The surface this nanobody covers on its target, a bacterial 2-iminobutanoate/2-iminopropanoate deaminase, is mostly helical, with charged side chains beside a hydrophobic patch and some loop residues. All structures and binding outcomes here are computed, not measured.

Target sequence: MKVVHSDKAPKALGPYAQAIETNGMIFCSGQTGIDPATNTLVDGLEAQTRQVLSNLGVVLQEAGSSPSRVIKTTVFLADMQDFPVMNEIYGEFFGEHKPARTTVQVAGLPLDARVEIECIALAG

Starting nanobody: EVKLVESGGGLVQPGGSLRLSCAASGFAVEFYTVGWYRQTPGKQRDLVADIKFFGVTNYGDSVKGRFTISRDNTKNTVYLQMNSLKPEDTAVYYCARVVLRGGEWVFYWGQGTQVTVSS

This is the structural model for those sequences.
Amino acid sequence: MKVVHSDKAPKALGPYAQAIETNGMIFCSGQTGIDPATNTLVDGLEAQTRQVLSNLGVVLQEAGSSPSRVIKTTVFLADMQDFPVMNEIYGEFFGEHKPARTTVQVAGLPLDARVEIECIALAG
Amino acid sequence: EVKLVESGGGLVQPGGSLRLSCAASGFAVEFYTVGWYRQTPGKQRDLVADIKFFGVTNYGDSVKGRFTISRDNTKNTVYLQMNSLKPEDTAVYYCARVVLRGGEWVFYWGQGTQVTVSS
Repeated sequence: MKVVHSDKAPKALGPYAQAIETNGMIFCSGQTGIDPATNTLVDGLEAQTRQVLSNLGVVLQEAGSSPSRVIKTTVFLADMQDFPVMNEIYGEFFGEHKPARTTVQVAGLPLDARVEIECIALAG
Repeated sequence: EVKLVESGGGLVQPGGSLRLSCAASGFAVEFYTVGWYRQTPGKQRDLVADIKFFGVTNYGDSVKGRFTISRDNTKNTVYLQMNSLKPEDTAVYYCARVVLRGGEWVFYWGQGTQVTVSS
């Protein structure tokens, strides 16, 4: 089992890793729209969604993977009405690739974030 | 208001180099896909290079290995370094922010900057 860490993604501020690689698979922790340069949540749904996916991309790259190797995502929304905006940016990130996906509305997210996304990917 | 201002075009000899700049306002280049496109008279605008909001870069086949796209998030600027220039690189170069809206790719264009490669 290999712990994945990138200084270009938000630091893990608790008892978790950015990702764990095992058996040819990478299990990425959920990301919120925290800007790794300022360690603060960016303002607005669109900016948060872009930051979430950028943070996941950084972690995937550190593990030798890429968005095209993601097999499952889970999208957590504070409000399901945000789905259309999230979905468009998600489409920009994955392009023609279509991971298996779950999307749910939750009672709350850390720091009152509007979106959080986790993923599972194939290693390099 | 989304605004993109290109600069750095000019006349250059074959084999020479230029660096184009795209200064953005109304959005942070770190969070959006920004690309360089070029157009010769009577033709469509063709992708030269882009940098996706998540950092991945793409290049058109004819420029791969000669051109490099980059961004400076603190200056909110996207650059195109053009090396080993050829006469066929002569075109108006446009910067664009590209997003997906309603299932369609939407382009926010700059004004363009002329690049001429000639002896």

Numbering runs sequentially along each chain, not by an antibody scheme. Each variant is made from, and compared with, the parent sequence, meaning the best design so far.

What happens to binding when the binder carries tryptophan in place of Phe54 and glutamate in place of Gly103? Phe54, in CDR2, rests against target Ser54, Pro67 and Phe93, while Gly103, in CDR3, grazes target Glu88. Binding probably improves, and both mutations enter the parent sequence. Trp54 meets target Ser54, Glu92 and Phe93, whereas Glu103 makes no lasting contact. The larger ring may cover the surface better, though this variant cannot separate the two mutations.

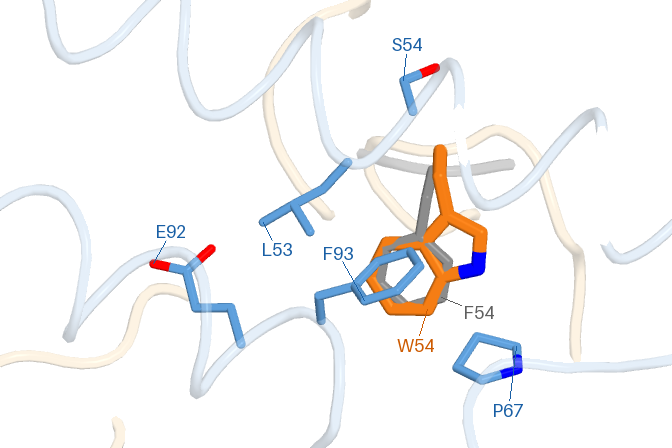
Tryptophan in place of Phe54, with the old side chain gray, the new one orange, and target Leu53, Ser54, Pro67, Glu92 and Phe93 blue. These views use one predicted model apiece and draw its polar contacts as dashes; the text counts only contacts that most of the models share.

Should I expect arginine in place of Glu30 to leave binding intact, or change it? This CDR1 glutamate sits near the target's similarly negative Asp35. The prediction is a change for the better, and Arg30 is kept. It forms a salt bridge with Asp35 and a hydrogen bond to target Gln51, probably turning repulsion into attraction. Binder Phe53 also gains a backbone hydrogen bond to target Ser54.

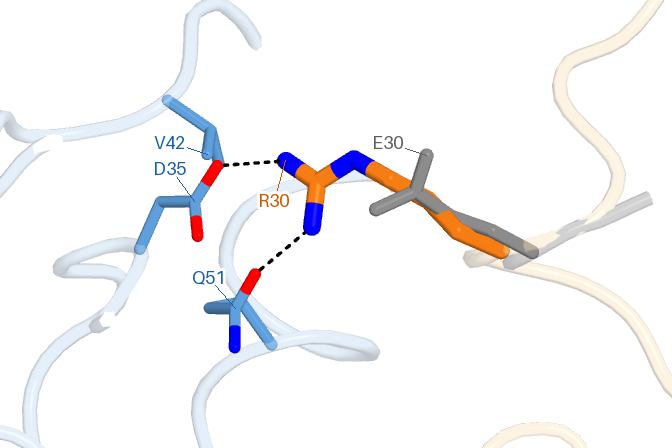
Arginine in place of Glu30, with target Asp35, Val42 and Gln51.

If you tried asparagine in place of Arg30 and glutamate in place of Phe31, what would you anticipate? Arg30 bonds to target Asp35 and Gln51; Phe31 lies against target Val42, Ala47 and Arg50, with a backbone hydrogen bond to the last. A steep decline is predicted. The binder cannot be placed reliably, so no contacts explain it, but losing a salt bridge and a hydrophobic side chain together is plausibly costly.

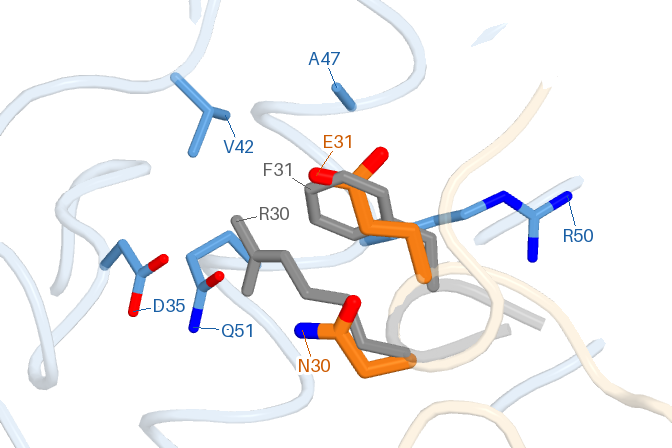
Asparagine in place of Arg30 and glutamate in place of Phe31, with target Asp35, Ala47 and Arg50.

Is binding diminished with aspartate in place of Tyr32? This CDR1 tyrosine hydrogen-bonds to target Glu46 and leans on target Arg50. Yes, predicted binding is greatly diminished. No dependable arrangement emerges, though aspartate would presumably give up the ring's packing and bring negative charge toward Glu46.

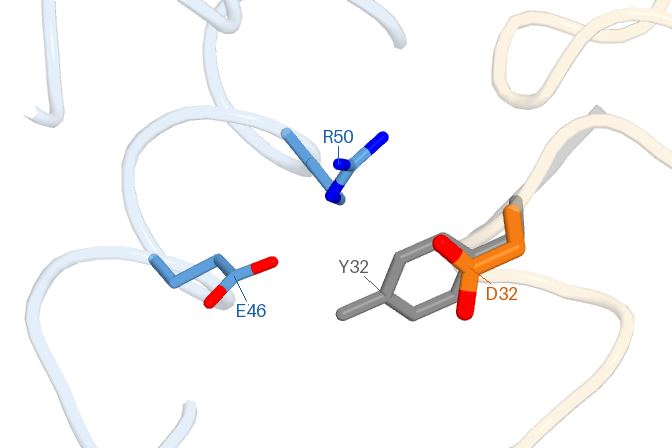
Aspartate in place of Tyr32, with target Glu46 and Arg50.

What happens with tyrosine in place of Phe31, whose ring touches target Val42, Ala47 and Arg50? Binding probably stays level, and the parent sequence stands. Tyr31 keeps the packing and backbone bond with Arg50 but not the other contacts, and binder Phe53 loses its backbone bond to target Ser54. The hydroxyl appears to offer no advantage.

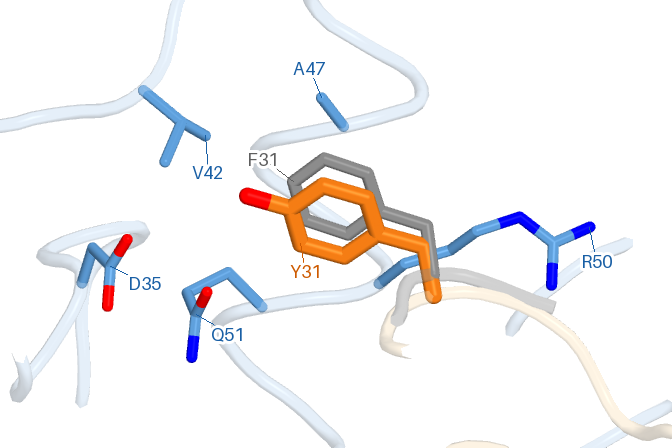
Tyrosine in place of Phe31, with target Val42, Ala47 and Arg50.

Should I expect asparagine in place of Arg30, alone, to change binding? The arginine pairs with target Asp35 and hydrogen-bonds to target Gln51. Modelled binding changes for the worse. Asn30 holds no steady contact, probably because it is short and uncharged. The decline is milder than with Glu31 alongside, suggesting that the glutamate added harm of its own.

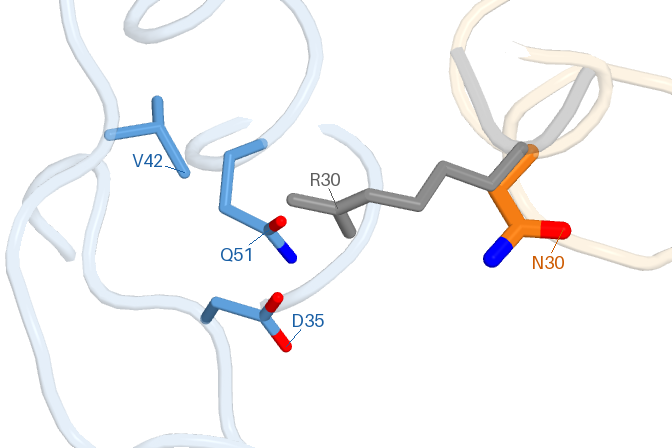
Asparagine in place of Arg30, with target Asp35, Val42 and Gln51.

What would you anticipate from leucine in place of Phe31, the ring lying against target Val42, Ala47 and Arg50? A large improvement is predicted, and Leu31 joins the parent sequence. It nestles against target Ala47, Arg50 and Gln51 and keeps the backbone bond to Arg50. A branched hydrophobic side chain may fit this helix better than a flat ring, even though binder Phe53 loses its backbone bond to target Ser54.

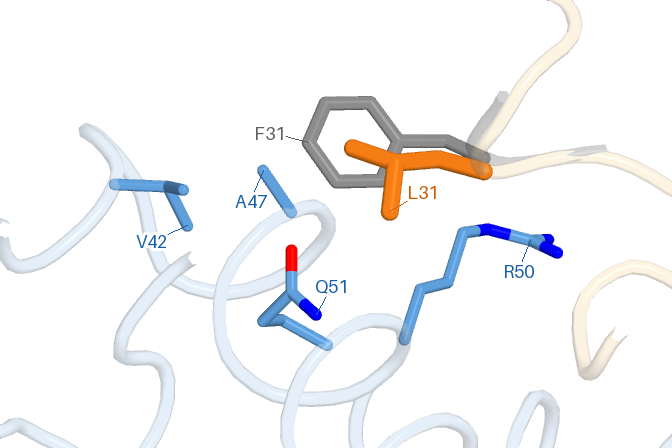
Leucine in place of Phe31, with target Val42, Ala47, Arg50 and Gln51.

Is binding diminished with isoleucine in place of Val98 and histidine in place of Phe107? Both are in CDR3, where Val98 brushes target Glu92 and Phe107 has no regular partner. No, it is predicted to be about the same, and neither mutation is kept. The new residues engage the target just as little, which likely explains the result, although binder Phe53 gains contact with target Ser54.

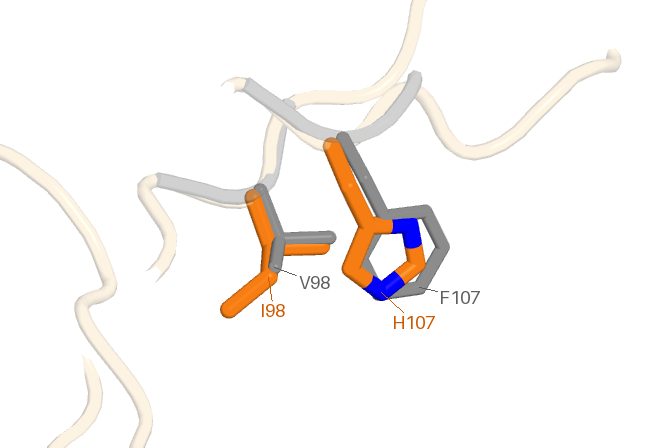
Isoleucine in place of Val98 and histidine in place of Phe107, with no target residue close enough to draw.

What happens when the binder carries glutamine in place of Leu31, which fits against target Ala47, Arg50 and Gln51? Binding probably deteriorates. Gln31 touches Ala47, hydrogen-bonds to its backbone and retains the backbone bond to Arg50, but no longer packs against Arg50 or Gln51. The added polar bond apparently cannot repay the lost packing.

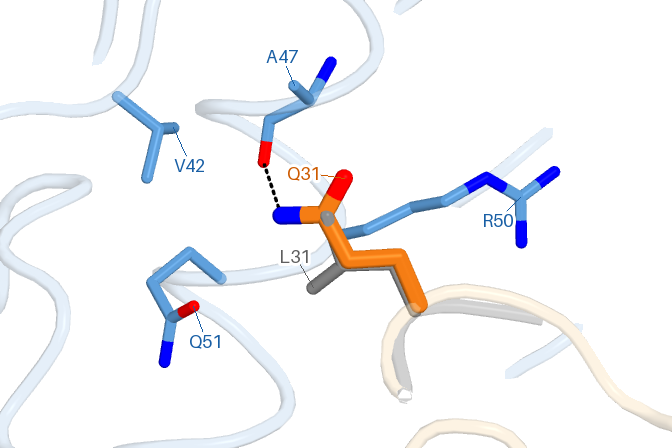
Glutamine in place of Leu31, with target Ala47, Arg50 and Gln51.

Should I expect isoleucine in place of Val98 and glycine in place of Glu103 to change binding? Val98 skims target Glu92, and Glu103 has no stable contact. Expect them to leave it intact, so the parent sequence stays. Ile98 still skims Glu92, Gly103 grazes target Glu88, and binder Arg101 loses a salt bridge to Glu88. That restoring glycine shows no clear cost hints that Trp54 drove the first gain.

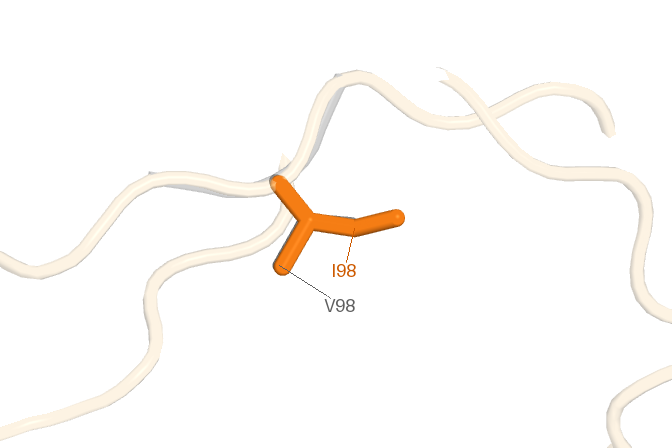
Isoleucine in place of Val98, with no target residue near enough to show.

If you tried isoleucine in place of Thr57, a CDR2 residue with no lasting target contact, what would you anticipate? Essentially no change is predicted, and Thr57 remains. Ile57 finds no partner either, so the position probably lies outside the interface.

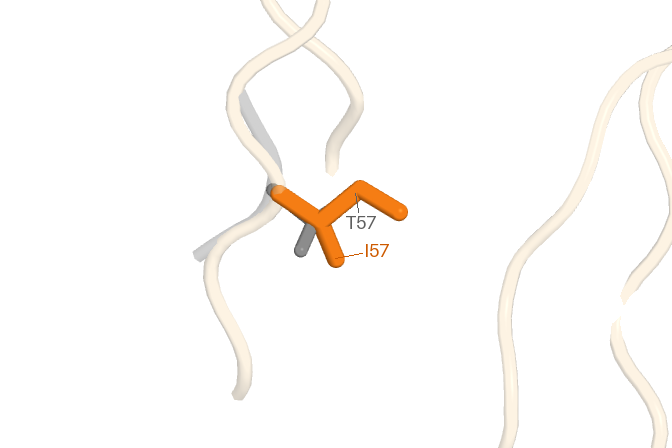
Isoleucine in place of Thr57, with no target residue within drawing range.

Is binding diminished with asparagine in place of Leu31 and glutamine in place of Trp105? Leu31 contacts target Ala47, Arg50 and Gln51, while Trp105, in CDR3, lies against target Glu92. Yes, computed binding falls sharply. No trustworthy complex results. Trading two hydrophobic side chains for polar ones may remove important packing, but neither mutation can be blamed individually.

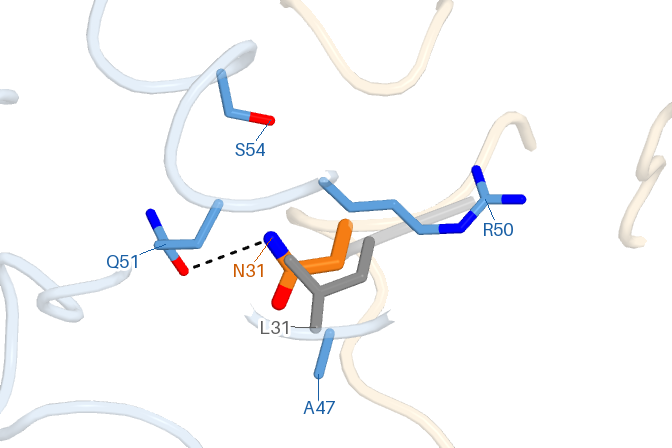
Asparagine in place of Leu31, with target Ala47, Arg50, Gln51 and Ser54.

What happens with tyrosine in place of Phe53, the CDR2 ring set among target Arg50, Leu53, Ile89 and Phe93? Binding probably deteriorates severely. Tyr53 keeps Arg50 and Leu53 and gains packing and a backbone bond with target Ser54, but leaves Ile89 and Phe93. Binder Trp54 also loses contact with target Glu92. The hydroxyl likely suits this hydrophobic patch poorly and displaces the ring.

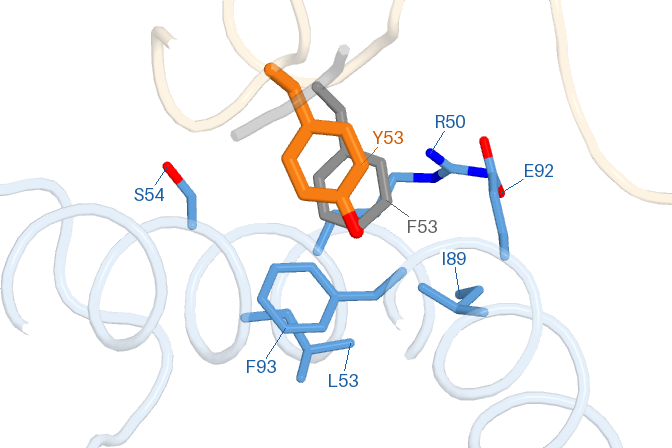
Tyrosine in place of Phe53, with target Arg50, Leu53, Ser54, Ile89 and Phe93.

Should I expect isoleucine in place of Val98, by itself, to change binding? The valine only just reaches target Glu92. Predicted binding is left intact, and Val98 stays. Ile98 touches Glu92 just as lightly, so its extra carbon seems to contribute little.

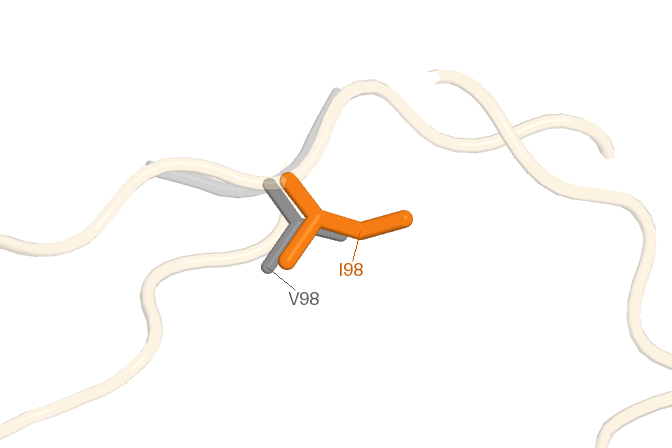
Isoleucine in place of Val98, with no target residue close enough to appear.

What would you anticipate from lysine in place of Gly102, whose backbone in CDR3 hydrogen-bonds to target Glu88? Essentially no change is expected, and the mutation is not kept. Lys102 preserves that bond without adding a salt bridge, suggesting that the backbone does the work here.

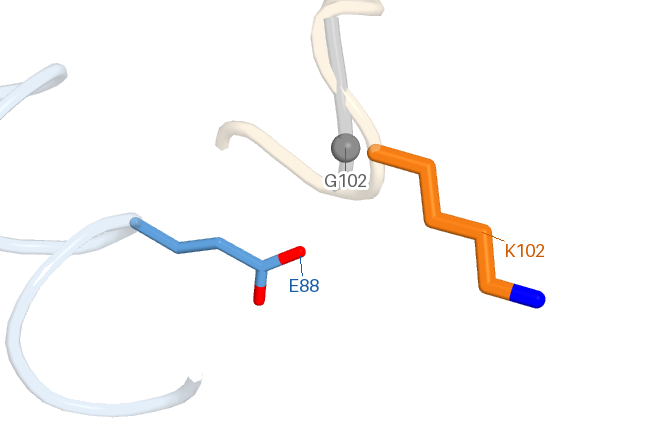
Lysine in place of Gly102, with target Glu88.

The best design overall carries Arg30, Leu31, Trp54 and Glu103. It has a confidently modelled interface and is predicted to bind far better than the starting nanobody.

Final sequence: EVKLVESGGGLVQPGGSLRLSCAASGFAVRLYTVGWYRQTPGKQRDLVADIKFWGVTNYGDSVKGRFTISRDNTKNTVYLQMNSLKPEDTAVYYCARVVLRGEEWVFYWGQGTQVTVSS

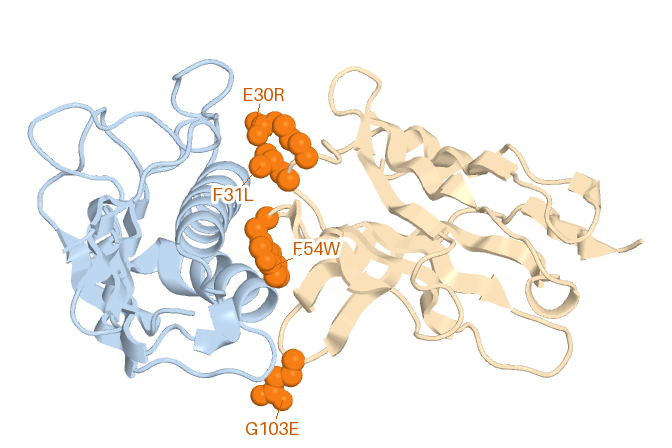
The whole final complex, with the target pale blue, the binder pale orange and the side chains that differ from the start as orange spheres.

What does this target want from a binder? In CDR1, the predictions favor a long, positive side chain at position 30 facing target Asp35, leucine at 31 against target Ala47, Arg50 and Gln51, and tyrosine at 32 reaching target Glu46. In CDR2, they favor phenylalanine at 53 on target Leu53, Ile89 and Phe93, probably with tryptophan beside it at 54. In CDR3, Leu100 and Trp105 rest on target Glu92, Arg101 pairs with target Glu46 and Glu88, and the backbone at 102 bonds to Glu88, although the side-chain needs at 100, 101 and 105 are not tested individually.

The substitutions tried at binder positions 57, 98, 102, 103 and 107 appear to matter little. The predictions argue against glutamate or asparagine at 30, acidic or amide side chains at 31, aspartate at 32, and a hydroxyl on the ring at 53.